# Side-chain recognition between a helical minibinder and nucleoside-triphosphatase ENT71_00760

The target, nucleoside-triphosphatase ENT71_00760 from a Nitrososphaeria archaeon: MKPTIYVFTGPPGCGKTTAVRIIAERLKANGIPVGGMITNEVRSGGSRTGFELRDISTGETALLAHVGEGAPRVGKYVVFVSNLERLGVSAIIRAVEKGSLVIIDEVGPMELFSQEFINSVEMTLKRSIAAIITVHFKSMHPLAQKVRREATRLIELRRGLPRHEFEGITTEVSEEIASRFGQNVAGE

The starting binder, 65 residues long: MTFEELSAGLTPEQRKRFTKSPAFHDWLWKQSSALIAAEDSGEYTEETAEALRAEFKSLVEYAKR

In silico complex, binder last:
């Protein structure tokens, strides 16, 4: 069967990571195995100072990026590519291999410094049962464009989306994924 | 607007070559830096967006050679 790929995109602050978390929590509560990586902002004194990635299945975290001097960098942030590969890429590959729902948040400028990350996203598109991938709103990177094209469902969030619409989307996606895992189990 | 729309004038071979070119990757880095800065400031101006699109289109025209 072909992987079922849900892609969330939209401007900053539109709730992409929040939607992913809500769906992940609902599916975990229903006994669906969930893995992959999620990214969160790190703030100090009200200002964003970096980004932290989390392995969903283990809960382990590491810095993805932080304000500072060094390379590689994008904007004011130095990117810790080795942390992404050690923790994030490993989490994605493990989720695919275990037949979990694969979450990749986010296919964005910092992650795209890593060819291993690119390869893991391509593996997810080809070999997962189902995946949720967030894509940076305006990225022109070929991988980001490929993820959008290959989406089973492309969900474009917007700022100020009414709460009932947002909750409707997360509920619908959760139910579709749960059905896919139930259908796949039945087909064993 | 999309990569496909902005690069539509390239043949598949030109597009493959373009996406591997240093000029395109330099542009990607500029766009990424601008997008990240806009997230921090809340300002991704139409002037910035238009300048980036214009540069992209110039790179596409050059890639037709």
């Amino acid at each position: 069967m072909k992987p079922t790929i849900y892609v969330f995109t939209g401007p900053p602050g539109c709730g992409k990571t929040t939607a992913v978390r809500i769906i992940a929590e609902r599916l975990k509560a229903n006994g669906i195995p969930v893995g992959g990586m999620i990214t969160n902002e790190v703030r100090s004194g009200g200002s964003r100072t970096g980004f932290e990635l989390r392995d969903i299945s283990t809960g382990e975290t590491a810095l993805l990026a932080h304000v500072g001097e060094g390379a590689p960098r994008v904007g004011k942030y130095v990117v810790f590519v080795s942390n992404l590969e050690r923790l994030g890429v490993s989490a994605i590959i493990r989720a695919v291999e275990k037949g979990s729902l694969v979450i990749i948040d986010e296919v964005g400028p910092m992650e795209l410094f890593s060819q291993e990350f690119i390869n893991s996203v391509e593996m997810t598109l080809k070999r997962s049962i189902a995946a949720i991938i967030t894509v940076h709103f305006k990225s022109m990177h070929p991988l980001a464009q490929k993820v959008r094209r290959e989406a089973t469902r492309l969900i474009e969030l917007r700022r100020g989306l009414p709460r009932h619409e947002f909750e409707g989307i997360t509920t619908e996606v959760s139910e579709e994924i749960a059905s896919r895992f139930g259908q796949n189990v039945a087909g064993e | 607007m999309t990569f496909e729309e902005l690069s539509a004038g390239l043949t598949p071979e030109q597009r493959k070559r373009f996406t591997k070119s240093p000029a395109f990757h330099d542009w990607l880095w500029k766009q990424s830096s601008a997008l990240i800065a806009a997230e921090d400031s809340g300002e991704y101006t139409e002037e910035t967006a238009e300048a980036l699109r214009a540069e992209f289109k110039s790179l596409v025209e050059y890639a037709k050679r």

The site on the target was formed largely by loops, including P12, R73 to K76, P109 and the stretch from H136 to H141. Strands contributed R48 and Y77, and helices contributed F113, P142, Q145 and R149. The binder lay against this surface mainly through its third helix, with helix 1 reaching the target's M140, Q145 and R149.

All structures and outcomes were computed, not measured. Each step made substitutions in the binder and was compared with the best design so far.

## 1. L28Y

L28Y was predicted to be helpful and was kept. The tyrosine, in helix 3, lay against target M140 and H141 as the leucine had. Its neighbor W29 gave up a backbone hydrogen bond to target R73 and settled against V74, P109 and L112, while binder Q31 loosened its contacts. The benefit may have come from this repacking.

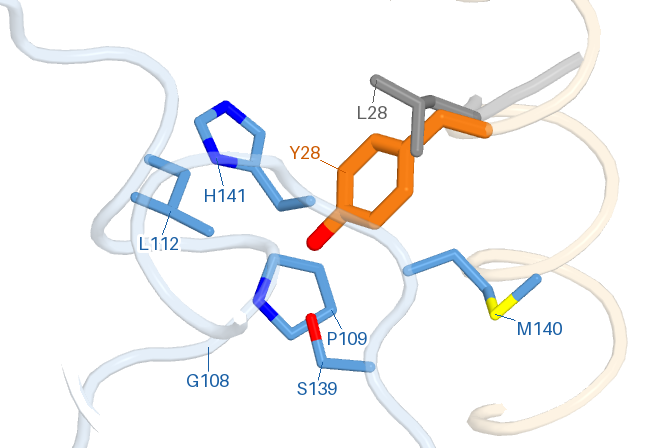
L28Y beside target P109, M140 and H141, with the old side chain gray, the new one orange and target residues blue. Throughout, dashed lines are the polar contacts of just the one model drawn; the description keeps to bonds found in a majority of the models.

## 2. Y28L/W29F/Q31L/S32E

Y28L/W29F/Q31L/S32E was far inferior by the score and was discarded. No reliable binding arrangement emerged. The substitutions shrank two aromatic side chains of helix 3, removed an amide and put a charge where serine had met target P109, but their effects could not be separated.

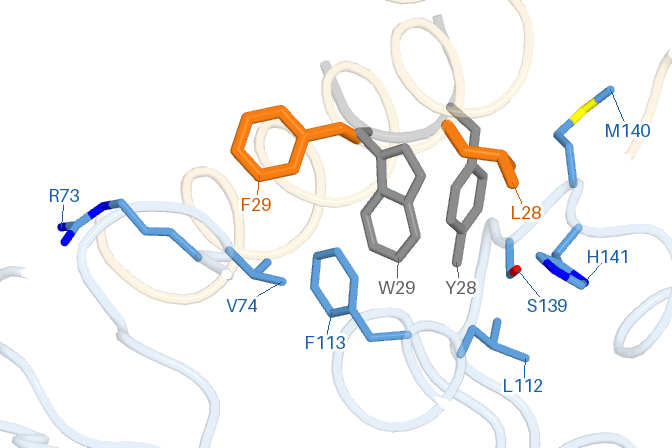
W29F and Y28L with target V74, L112, F113, M140 and H141.

## 3. R15K/W27L/W29F/S33T

The prediction for R15K/W27L/W29F/S33T was harmful, and it was dropped. L27 lost the tryptophan's contact with target M140. F29 held target P109 and F113 but not V74 or L112, and T33 lacked the serine's hydrogen bond to the backbone of target G75. Position 15 had no persistent contact either way, so the losses along helix 3 were the likelier cause.

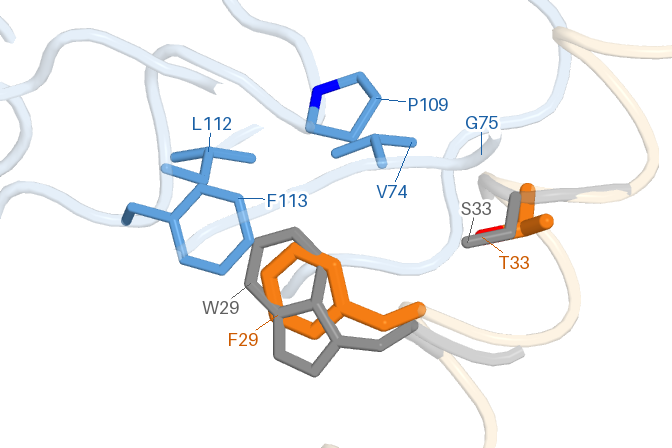
W29F and S33T near target V74, G75, P109, L112 and F113.

## 4. W29L

W29L was predicted to be harmless, but offered no gain, and tryptophan stayed. Leucine touched only target V74, whereas the indole had also covered P109, L112 and F113. That broad coverage was apparently dispensable.

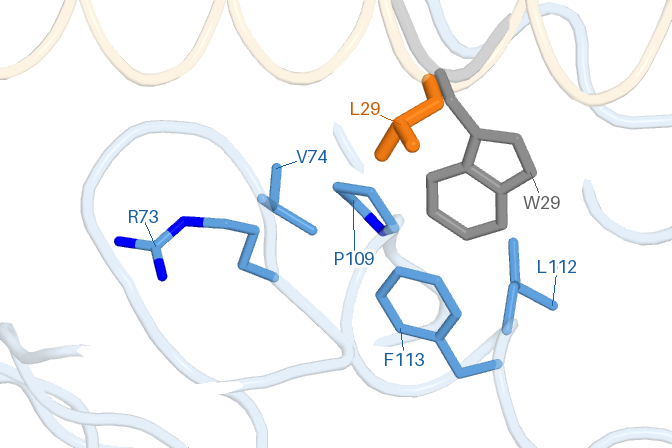
W29L among target V74, P109, L112 and F113.

## 5. L6G/Y28F/S32N

By the score, L6G/Y28F/S32N was far inferior and was rejected. The complex could not be modelled with confidence. Glycine may have weakened helix 1, where L6 had grazed target M140. The lost hydroxyl at position 28 or the new amide near target P109 could also have mattered.

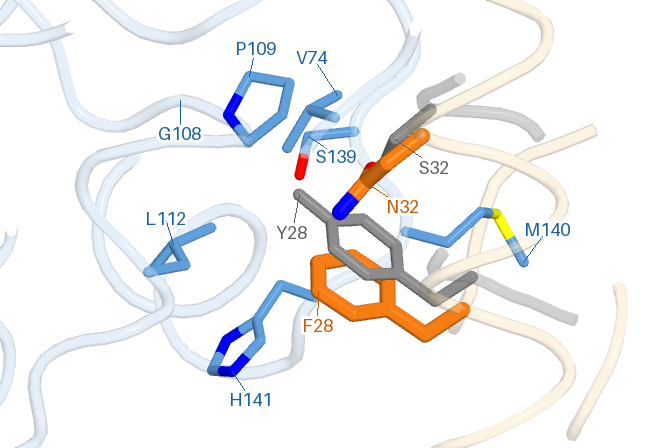
Y28F and S32N with target P109, M140 and H141.

## 6. W29R

W29R was predicted to be harmful and was not retained. Arginine met only target F113, and new contacts by binder Y28, Q31 and L35 did not compensate. Since leucine had also lost contacts without penalty, the likelier problem was a positive charge on a nonpolar patch near target R73.

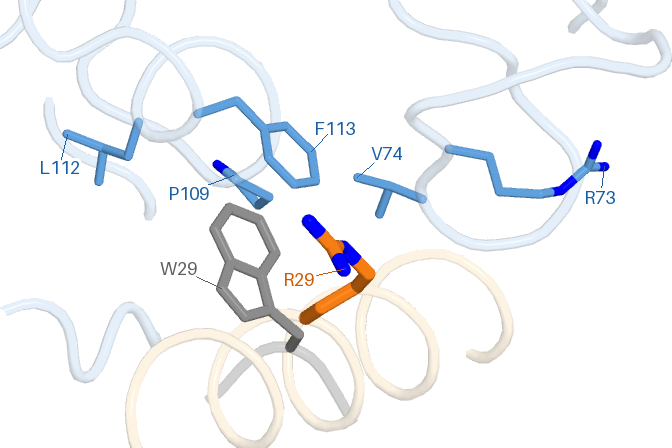
W29R beside target R73, V74, P109, L112 and F113.

## 7. D40Q

D40Q proved far inferior by the score, so aspartate remained. The variant had no dependable placement on the target. D40, in helix 3, had formed salt bridges with target R48 and K76, and had both hydrogen-bonded to and packed against Y77. Glutamine is longer and neutral, and its effect suggested that a short carboxylate anchored the binder at this basic patch.

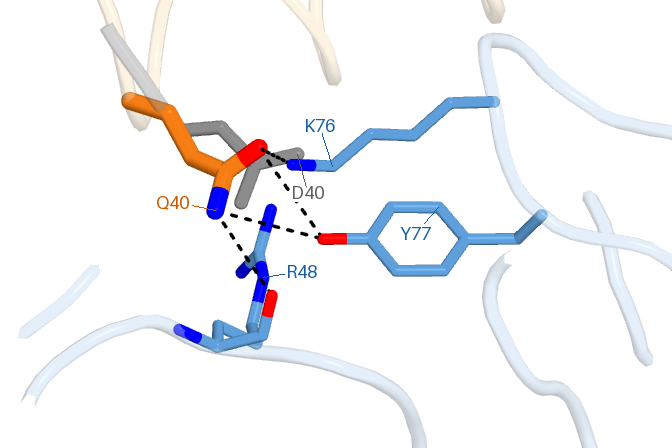
D40Q with target R48, K76 and Y77.

## 8. M1A/F3L

M1A/F3L was superior by the score and was carried forward. Position 1 only brushed target M140 before and after. In helix 1, L3 preserved the phenylalanine's contacts with target M140 and Q145 and added P142. Binder W29 also traded packing on target V74 and P109 for a hydrogen bond to the P109 backbone. A closer fit of leucine was plausible, although neither substitution was tested alone.

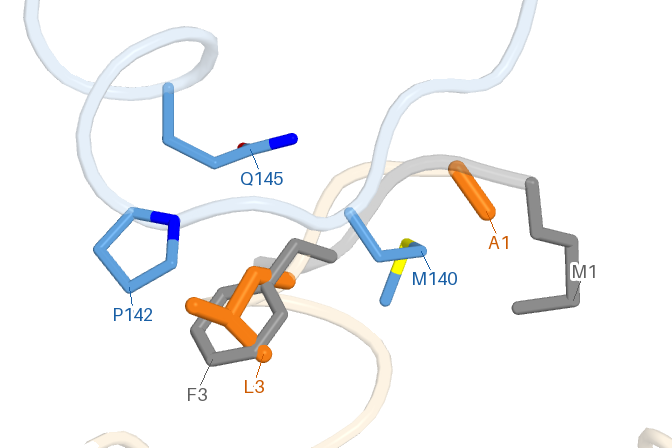
F3L and M1A near target M140, P142 and Q145.

## 9. Y28L

Y28L was predicted to be harmful, and tyrosine was retained. By now the ring reached target P109 as well as M140 and H141, and leucine spanned only the latter pair. Binder E4 lost its salt bridge to target R149, and W29 lost its contacts with target P109 and L112. As in step 1, the larger residue seemed to help seat the surrounding interface.

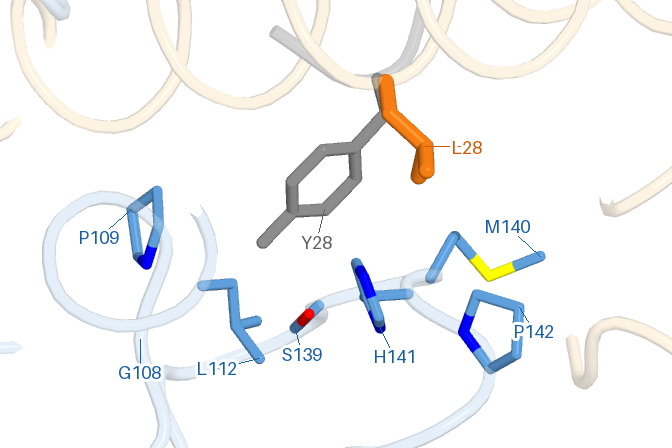
Y28L with target P109, L112, M140 and H141.

## 10. L3Q

L3Q was inferior by the score and was set aside. Glutamine still met target M140 and Q145 but missed P142, and binder W29 lost its hydrogen bond to target P109. A polar amide probably suited the methionine and proline surface less well than leucine did.

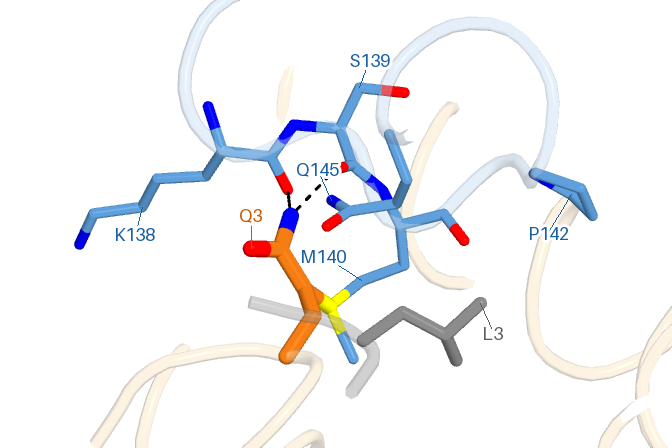
L3Q beside target M140, P142 and Q145.

## 11. E4D/Y28L/Q31Y/L35Q

E4D/Y28L/Q31Y/L35Q was predicted to be helpful and became the best design so far. Where Q31 had made only glancing contact, Y31 packed against target M140 and hydrogen-bonded to the K138 backbone. Q35 stayed against target H136 and added a hydrogen bond to the F137 backbone. D4 preserved the salt bridge with target R149, and W29 returned to its bond with the target R73 backbone.

L28 again fell short of target P109. Because Y28L alone had been unfavorable, the new bonds to the target's loop may have outweighed its cost, though no single substitution could be credited.

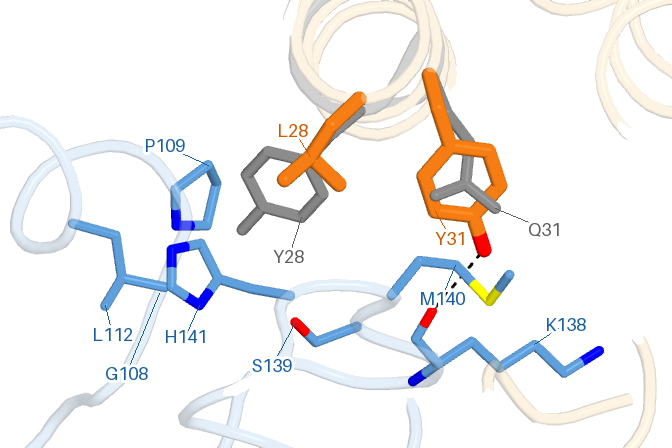
Y28L and Q31Y with target P109, K138, M140 and H141.

## 12. F24W/Y31L

F24W/Y31L was far inferior by the score and was abandoned. The prediction gave no trustworthy complex. Leucine could not supply the tyrosine's side-chain hydrogen bond to target K138, and tryptophan may have been too bulky where F24, in helix 3, had rested on target P142.

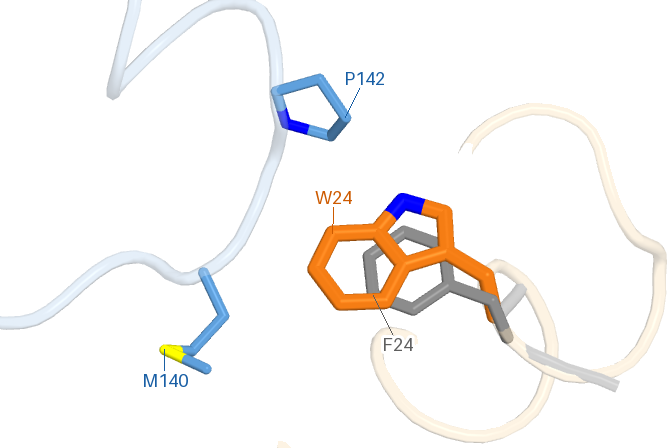
F24W near target M140 and P142, with the variant laid onto the earlier design's pose.

## 13. T19S/Y31R

T19S/Y31R was predicted to be very harmful and was not kept. Again the binder's position was uncertain. Serine removed a methyl group from the helix 2 residue touching target P142, and arginine replaced the ring on target M140 with a charge near K138. This step and the preceding one were consistent with a need for Y31, but neither isolated it.

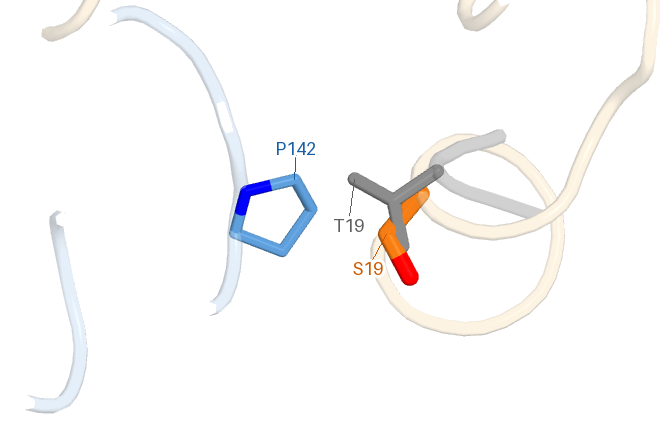
T19S beside target P142, with the variant laid onto the earlier design's pose.

## 14. L3E/F24S

The score placed L3E/F24S as far inferior, and it was discarded. No convincing interface was obtained. Both original residues had covered target P142, and L3 had also met M140 and Q145. Making both polar probably stripped this patch of its hydrophobic partners, in keeping with L3Q.

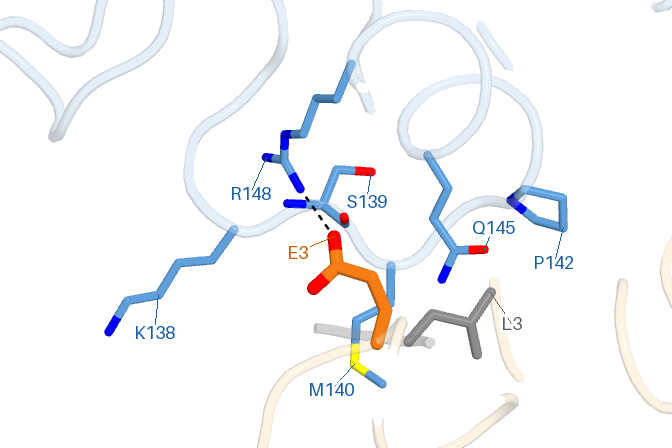
L3E with target M140, P142, Q145 and R148.

## 15. S32Q/T45S/T48K

S32Q/T45S/T48K was superior by the score and was adopted. Q32 lay against target P109 as serine had, and binder I36 gained contact with target G75. Binder positions 45, in a loop, and 48, in helix 4, had no lasting target contact. The longer glutamine may have filled the interface better, but the evidence was thin.

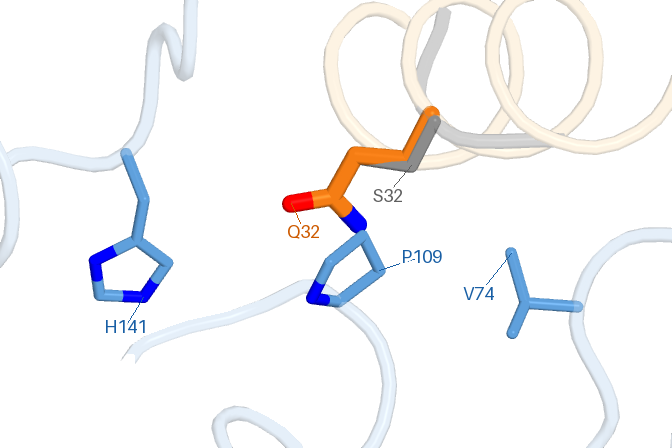
S32Q among target V74, P109 and H141.

## 16. S7T/D26N

S7T/D26N was predicted to be helpful and was kept. Neither position, in helices 1 and 3, steadily touched the target before or after, and binder I36 lost its contact with target P109. The contacts did not explain the gain.

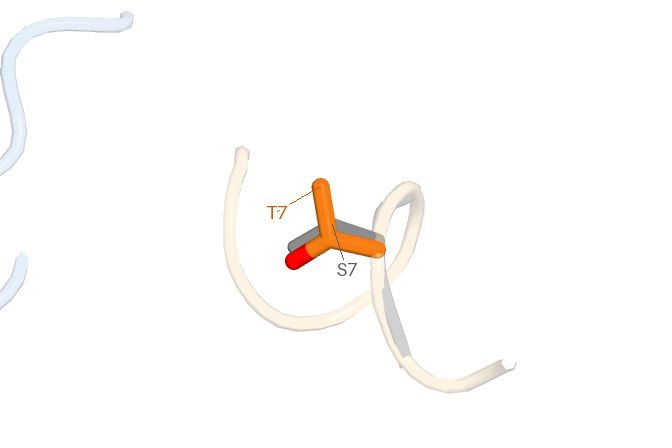
S7T, with no target residue close enough to be drawn.

## 17. D4W/W27F/W29D/I36H

D4W/W27F/W29D/I36H was far inferior by the score and was rejected. It yielded no credible bound structure. It removed the acid paired with target R149, shrank a ring on target M140, placed a charge at position 29 and put a polar ring where isoleucine had met target G75 and Y77. Any of these could have contributed.

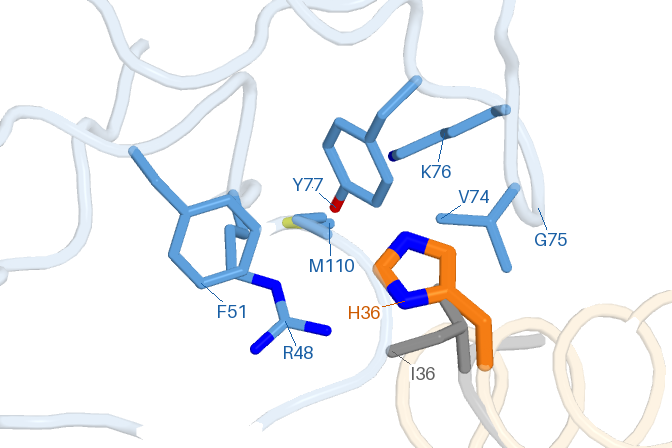
I36H near target R48, V74, G75 and Y77, with the variant laid onto the earlier design's pose.

## What the target wants from a binder

The best design overall came from step 16. It was far superior to the start by the score, with a confidently predicted interface.

Its sequence: ATLDELTAGLTPEQRKRFTKSPAFHNWLWKYQSAQIAAEDSGEYSEEKAEALRAEFKSLVEYAKR

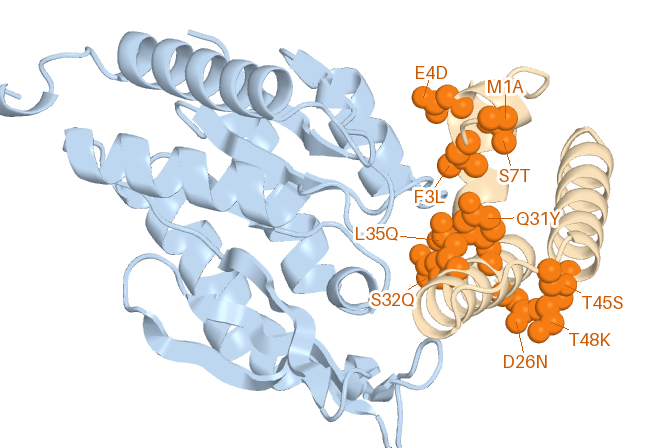
The final complex, with the target pale blue, the binder pale orange and side chains that differ from the start as orange spheres.

The predictions favored a hydrophobic cover over target M140, H141 and P142, supplied by binder L3, L6, T19, F24, W27, L28, Y31 and F56. Leucine was preferred to glutamine at position 3. Tyrosine was preferred at position 28 in direct comparisons, although leucine served alongside Y31 and Q35, which hydrogen-bonded to the backbone of target K138 and F137.

Acidic side chains met the target's basic edges. Binder D40 paired with target R48 and had the clearest individual support. Binder E39 also paired with R48 but was never varied, and either acid at position 4 reached target R149. Between these regions, binder Q32 rested on target P109 and I36 on G75 and Y77, while position 29 accepted tryptophan or leucine.

The predictions argued against glutamine in place of D40, arginine at position 29 and polar residues at position 3. Less certainly, since these changes came only in combinations, they also disfavored replacing binder F24, W27 or Y31.